# Side-chain swaps in a minibinder against L-2-amino-thiazoline-4-carboxylic acid hydrolase

The target was L-2-amino-thiazoline-4-carboxylic acid hydrolase from Actinomycetes.

Target sequence: MSGTEIENGRVESDTDADPGPPPLHEFWWLHDARWYQGVLRRFGQEAANEINAEAIRFVFRRIARWYRHQHGLDFRTMSVDEFVKWFGEIPKISWNPAMMVAEHAVTGDNEWESVITKNYALKMLAAARALDGYDCPCPQMREGWFEGMGVAVRDSRVSCVRTGGEVCRFHAVMDQGS

Starting binder sequence: GIRVFPLDSWEVYNDGKRYINHLYSVTDEKGNRYSVLVQLEIDSKGNKKLSIFVYDFKTGDLKKVI

Backbone model:
Amino acid sequence: MSGTEIENGRVESDTDADPGPPPLHEFWWLHDARWYQGVLRRFGQEAANEINAEAIRFVFRRIARWYRHQHGLDFRTMSVDEFVKWFGEIPKISWNPAMMVAEHAVTGDNEWESVITKNYALKMLAAARALDGYDCPCPQMREGWFEGMGVAVRDSRVSCVRTGGEVCRFHAVMDQGS
Amino acid sequence: GIRVFPLDSWEVYNDGKRYINHLYSVTDEKGNRYSVLVQLEIDSKGNKKLSIFVYDFKTGDLKKVI
Repeated sequence: MSGTEIENGRVESDTDADPGPPPLHEFWWLHDARWYQGVLRRFGQEAANEINAEAIRFVFRRIARWYRHQHGLDFRTMSVDEFVKWFGEIPKISWNPAMMVAEHAVTGDNEWESVITKNYALKMLAAARALDGYDCPCPQMREGWFEGMGVAVRDSRVSCVRTGGEVCRFHAVMDQGS
Repeated sequence: GIRVFPLDSWEVYNDGKRYINHLYSVTDEKGNRYSVLVQLEIDSKGNKKLSIFVYDFKTGDLKKVI
């Protein structure tokens, strides 16, 4: 990767504008994409999807566990309304909000729905003509979050844009007996 | 000015066509951020078609701007 497009990457302007923070979330995406593509090319589609999902589950369990400890939270004692508010915050420390946006709405005493309204990965993969065979690891990511939060949740992917849905939608039920 | 940083390039073989993708991280003069995908499609006869897609990190929208 050469800086020949712009001398040293530095740009002079009338406003002396702050160049802003580095695009760390784009680099995180790039790392994941290169890993996925390398496995896909060497070992096939099934292996690429499985390894990606395993990695995502592990990392997001760690993220949720870190978040829980940092804030001194006990998710097991929360109402579903309170739980869903905190649950909406954990993804925000995982990626740039513009790359993935989800909305969560309580649908019953111990139930909620999550709708992913923006997904950089799926949109870019589709444009790049590389979406074929890709299985979004969102179910395993969510499983990781629930594990890290220390709660038992029956979670179901109800629809996915990859398989013809209008949106990616999940229905979740807090398991009262766990 | 506008800042352009090359992120990646790769090829995809799909539907009998070859796609050459170049991905860039772009920041405009106001600090707005974009991912720009420049794609060259080459069919089996060697005909070439260029496409440019822009992902706007403010809106989360992807647009083909050619």

All structures and binding outcomes below were predicted by computer rather than measured.

## 1. Ser9→Ala + Ser35→Ala

Binder Ser9, in strand 1, hydrogen-bonded through its backbone to target Arg34, while Ser35, in strand 3, hydrogen-bonded to target Glu26 and Tyr120. In silico, the swaps raised affinity, and this variant became the template, the design on which further swaps were made. Ala9 kept the backbone bond, and Ala35 lay against Tyr120 but lost both hydrogen bonds. The contacts did not explain the gain.

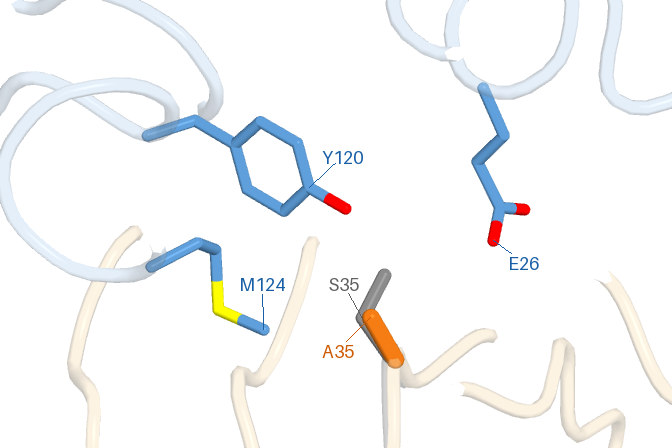
Ser35→Ala near target Glu26, Tyr120 and Met124, with the old side chain gray, the new one orange and target residues blue. Throughout, dashed lines are the polar contacts of just the one model drawn; the text goes by what most predictions agree on, which may be fewer bonds.

## 2. Lys17→Tyr + Tyr55→Phe

Binder Lys17, in strand 2, had no stable target contact. Tyr55, in strand 4, hydrogen-bonded to the backbone of target Ala98 and rested against Tyr120, Lys123 and Met124. The predicted outcome was a large loss of affinity. The binder could not be placed reliably, so neither swap could be singled out as the cause.

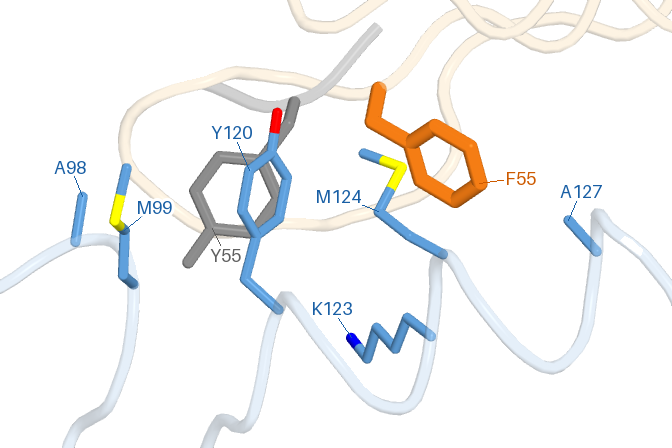
Tyr55→Phe beside target Ala98, Tyr120, Lys123 and Met124.

## 3. Asn14→Thr + Ser25→Asn + Leu62→Pro

Binder Asn14 hydrogen-bonded to target Asp132 and the Arg129 backbone, Ser25 hydrogen-bonded to target Glu26, and Leu62 leaned on target Lys123. Under these swaps, computed affinity fell sharply, and no dependable binding pose emerged. Proline, lacking a backbone NH, may have disrupted strand 5, although disturbing either polar contact could also have mattered.

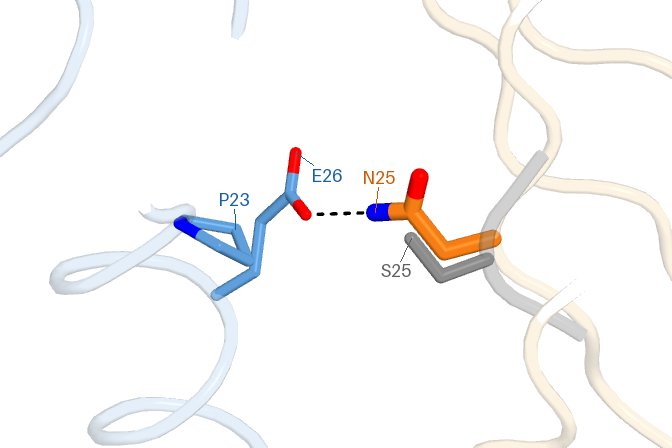
Ser25→Asn beside target Pro23 and Glu26.

## 4. Arg33→Trp + Asp61→Gly

Binder Arg33, in strand 3, touched target Pro23 and hydrogen-bonded to the Pro21 backbone. Asp61, in strand 5, formed a salt bridge with target Lys118. With both swaps in place, the target was predicted to be engaged less well than by the template. Trp33 settled against target Glu26, Asn96 and Ala98, while Gly61 only grazed Lys123. The new packing apparently did not make up for the lost salt bridge and hydrogen bonds, including those of binder Ala9 and Tyr55.

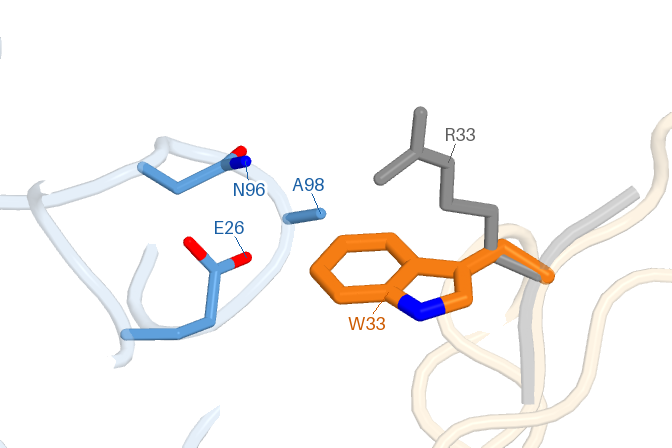
Arg33→Trp near target Glu26, Asn96 and Ala98, with the old binder laid onto the new pose.

## 5. Val12→Gly + Ser25→Tyr

Binder Val12, in strand 1, sat against target Ala130, and Ser25, in strand 2, hydrogen-bonded to target Glu26. The variant showed much poorer predicted binding. Gly12 made no lasting contact, Tyr25 traded the hydrogen bond for packing against target Pro22, Pro23 and Glu26, and binder Asn21 lost its bond to the target Ala128 backbone. Glycine may have loosened the strand, or tyrosine may have been too bulky.

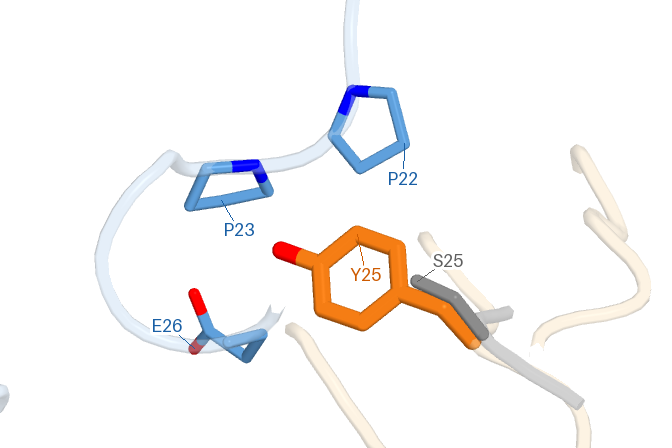
Ser25→Tyr beside target Pro22, Pro23 and Glu26.

## 6. Asn21→Ile + Leu23→Ile + Gly60→Phe

Binder Asn21 hydrogen-bonded to the target Ala128 backbone, Leu23 brushed target Trp29, Tyr120 and Met124, and the Gly60 backbone bonded to target Lys123. In silico, the swaps greatly lowered affinity and left the pose uncertain. Isoleucine cannot replace an amide's hydrogen bond, and phenylalanine may not have suited the backbone shape at position 60, but the effects were inseparable.

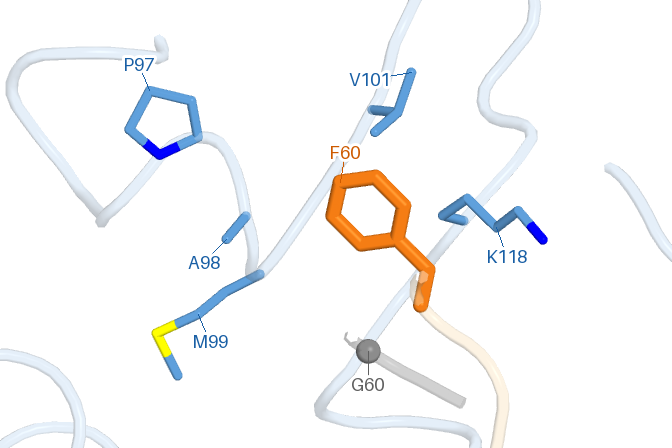
Gly60→Phe near target Pro97, Ala98, Met99, Val101 and Lys118.

## 7. Ala35→Glu + Leu37→Glu

In strand 3, binder Ala35 touched target Tyr120, and Leu37 covered target Met124, Ala127 and Ala128. A large loss of affinity was predicted, with no reliable placement of the binder. Glu37 would probably have buried a charge against a nonpolar helix surface, and Glu35 may have repelled target Glu26.

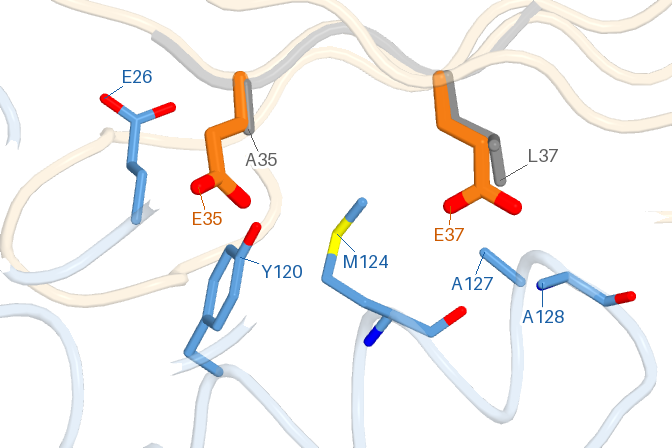
Leu37→Glu + Ala35→Glu laid onto the earlier design's pose, near target Glu26, Tyr120, Met124, Ala127 and Ala128.

## 8. Ala9→Val + Ala35→Gln

Binder Ala9 held the backbone bond to target Arg34, and Ala35 only rested against target Tyr120. Under these swaps, modelled affinity rose greatly, and the variant became the template. Val9 kept the backbone bond, while Gln35 hydrogen-bonded to target Glu26 and Tyr120 and still packed against the latter. A long, neutral amide plausibly linked the two target helices with a better fit than serine and without glutamate's charge, though it was not tested alone.

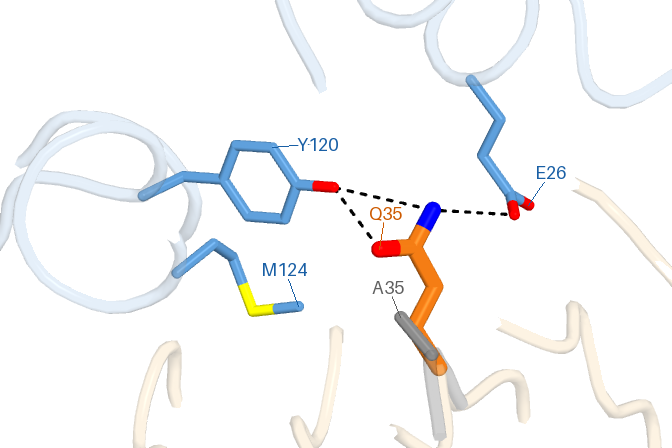
Ala35→Gln among target Glu26, Tyr120 and Met124.

## 9. Arg33→Trp + Asp61→Gln

In the new template, binder Arg33 and Asp61 formed salt bridges with target Glu26 and Lys118, respectively. With these swaps in place, predicted engagement was far worse than the template's. Trp33 hydrogen-bonded to Glu26 and lay against it and target Ala98 and Met99. Gln61 had no stable contact, and binder Thr59 lost its backbone bond to Lys118. As in variant 4, removing both charges seemed to cost more than the ring supplied.

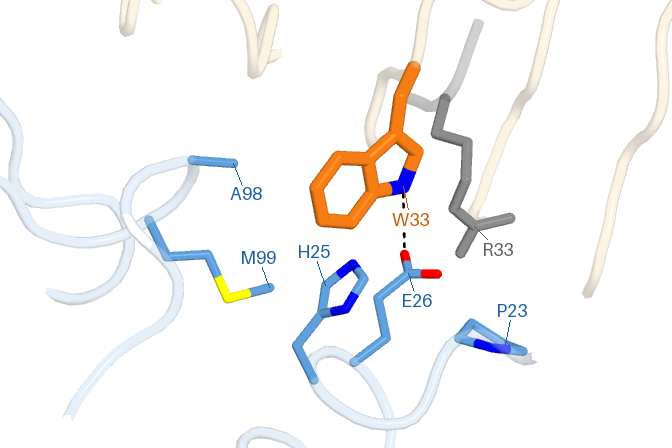
Arg33→Trp near target Glu26, Ala98 and Met99.

## 10. Val9→Asp + Tyr19→Asp

The backbone of binder Val9 bonded to target Arg34, and Tyr19, in strand 2, lay along target Arg129. This variant showed poorer computed binding. Asp9 retained the backbone bond, and both Asp19 and binder Glu41 formed salt bridges with Arg129. However, binder Val12 left target Ala130, and Asn21 left target Ala128. Exposed ion pairs may have been a poor exchange for that close fit.

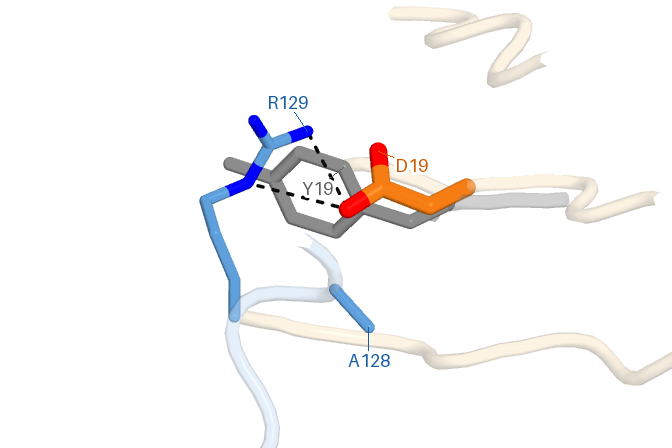
Tyr19→Asp beside target Ala128 and Arg129.

## 11. Phe5→Tyr + Trp10→Phe + Tyr55→Phe

In strand 1, binder Phe5 met target Phe27, and Trp10 met target Ala128. Tyr55 rested on target Tyr120 and hydrogen-bonded to the Ala98 backbone. In silico, the swaps raised affinity, and all three were carried into the template. Each ring kept its packing partner, Tyr5 also reached target Pro22, and Phe55 gave up the hydrogen bond. Binder Ser25 and Arg33 gained contact with target Pro22 and Pro23, respectively, suggesting a snugger fit against that loop. Since Phe55 was tolerated here, the loss in variant 2 may have reflected Tyr17 or the earlier template.

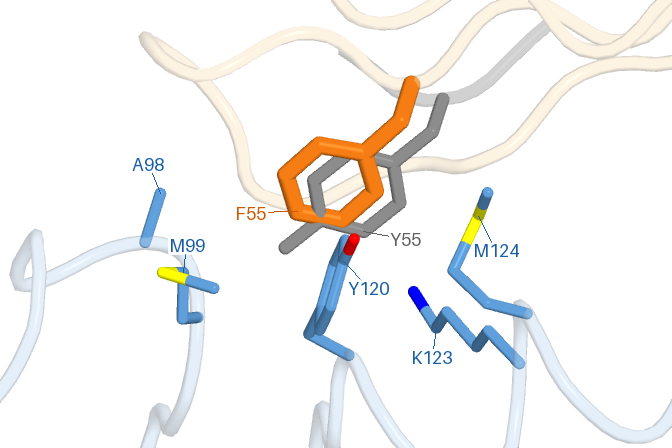
Tyr55→Phe near target Ala98, Tyr120, Lys123 and Met124.

## 12. Leu7→Ile + Asn14→Tyr + Leu37→Tyr

Binder Leu7 touched target Phe27, Asn14 hydrogen-bonded to target Asp132 and the Arg129 backbone, and Leu37 covered target Ala127 and Ala128. The predicted outcome was a loss of affinity. Ile7 moved to target Leu30, Tyr14 merely leaned on Arg129, and Tyr37 additionally reached target Met124. Losing the two Asn14 bonds was a plausible cause, as was the binder's lost contact with target Pro22.

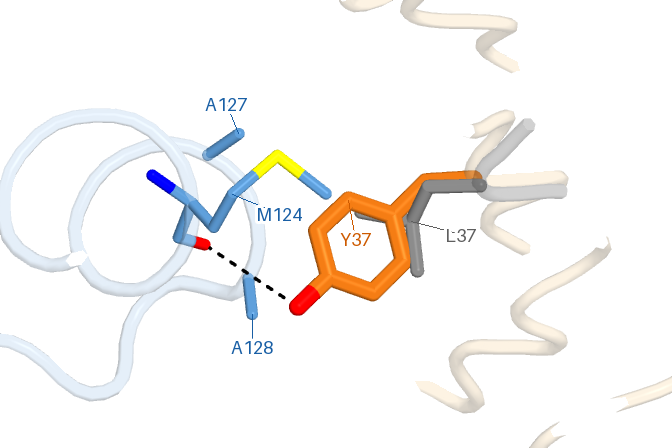
Leu37→Tyr against target Met124, Ala127 and Ala128.

## 13. Val9→Ala + Thr27→Val + Lys63→Val

Binder Val9 made its backbone bond to target Arg34, Thr27 touched target Pro19, and Lys63 had no stable partner. Under these swaps, predicted affinity dropped steeply. The binder shifted, leaving Ala9 and Val27 in only faint contact with Arg34 and Pro19, while Val63 remained unengaged. Binder Arg3 also lost Pro19. Alanine had supported the Arg34 bond earlier, so the new valines seemed likelier causes.

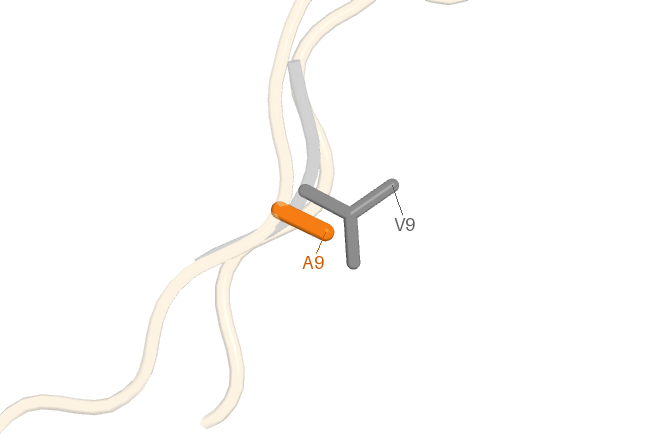
Val9→Ala, with no target residue close enough to be drawn.

## 14. Tyr5→Phe + Ile66→Gln

Binder Tyr5 lay against target Pro22 and Phe27, whereas the C-terminal Ile66 made no persistent contact. With these swaps in place, the target was predicted to be engaged about as well as by the template, which was retained. Phe5 kept only Phe27, and Gln66 stayed free. The Tyr5 hydroxyl therefore appeared to contribute little.

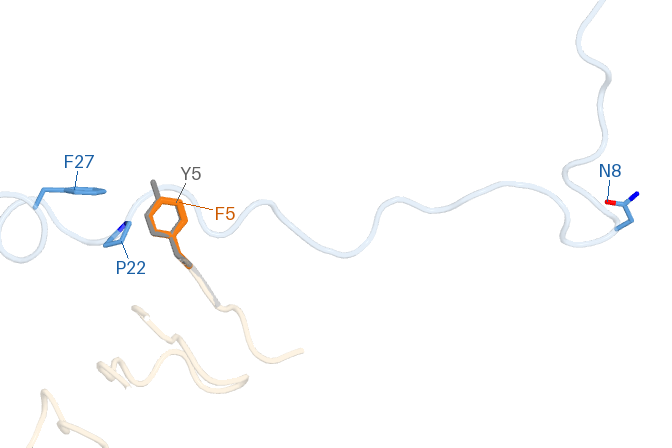
Tyr5→Phe near target Asn8, Pro22 and Phe27.

## 15. Val9→Ala + Glu41→Arg

Binder Val9 bonded to target Arg34 through its backbone, and Glu41, in strand 3, had no regular partner. The variant showed essentially unchanged predicted binding and was not carried forward. Ala9 preserved the bond, and Arg41 found no stable contact. Valine thus seemed dispensable, pointing indirectly to Gln35 as the main contributor in variant 8.

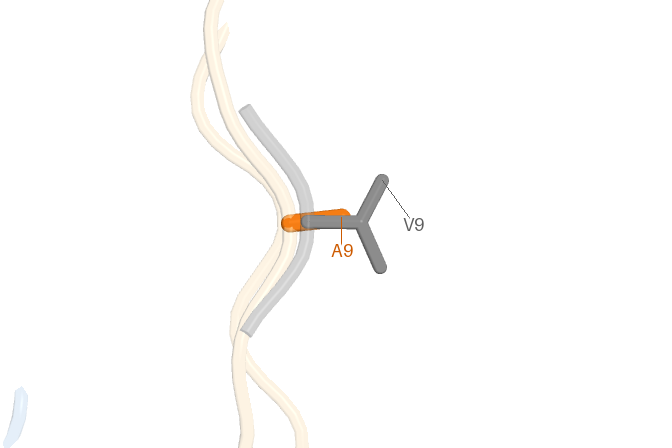
Val9→Ala, with no target residue near enough to appear.

## 16. Arg3→Phe + Tyr19→Trp

Binder Arg3 rested against target Pro19, and binder Tyr19 against target Arg129. In silico, the swaps lowered affinity. Both new rings kept those partners, but binder Asn14 lost its hydrogen bonds to target Asp132 and the Arg129 backbone. The larger Trp19 may have displaced this nearby asparagine.

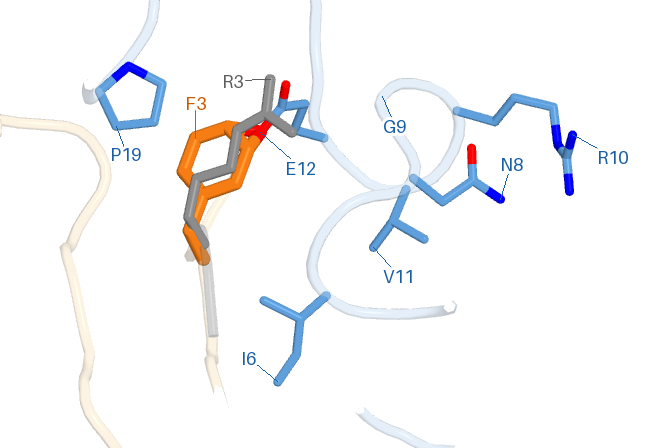
Arg3→Phe near target Asn8, Arg10, Glu12 and Pro19.

## Final design and target preferences

Variant 11 was the best overall, with a confidently modelled interface and far better predicted binding than the starting binder. It carried Phe5→Tyr + Ser9→Val + Trp10→Phe + Ser35→Gln + Tyr55→Phe.

Final binder sequence: GIRVYPLDVFEVYNDGKRYINHLYSVTDEKGNRYQVLVQLEIDSKGNKKLSIFVFDFKTGDLKKVI

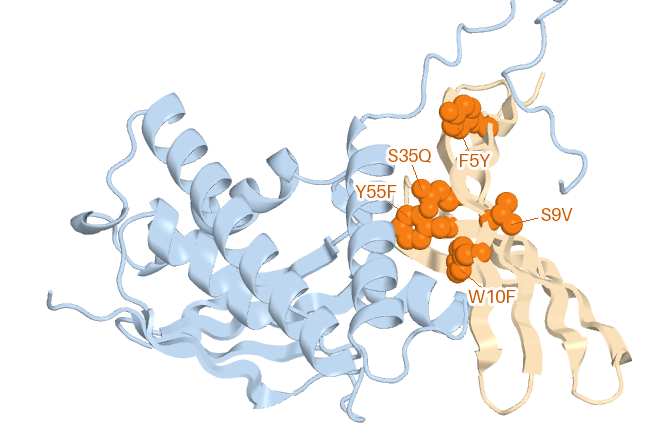
The final complex, with the target pale blue, the binder pale orange and side chains that differ from the start shown as orange spheres.

Because swaps always came in groups, the preferences at single positions remained inferences. The predictions favored a neutral amide at binder position 35, bridging target Glu26 and Tyr120, with small Ser25 nearby. They favored nonpolar binder residues against the target's helices: Phe10, Leu37 and Phe53 at Ala127 and Ala128, Phe55 at Tyr120, and Leu7 with either Phe5 or Tyr5 at Phe27.

Around these, they favored keeping binder Asn14 and Asn21 bonded to the backbone of target Arg129 and Ala128, and binder Tyr19 lying along Arg129. The best design also paired binder Asp8, Arg33 and Asp61 with target Arg34, Glu26 and Lys118, respectively. Position 9 bonded through its backbone and accepted alanine or valine.

The predictions disfavored variants with acids at binder positions 35 and 37, glycine or proline introduced into strands, or bulky rings replacing Asn14, Ser25, Arg33 or Gly60. New packing or salt bridges generally did not pay when the existing hydrogen bonds to the target's Ala128–Asp132 segment were lost.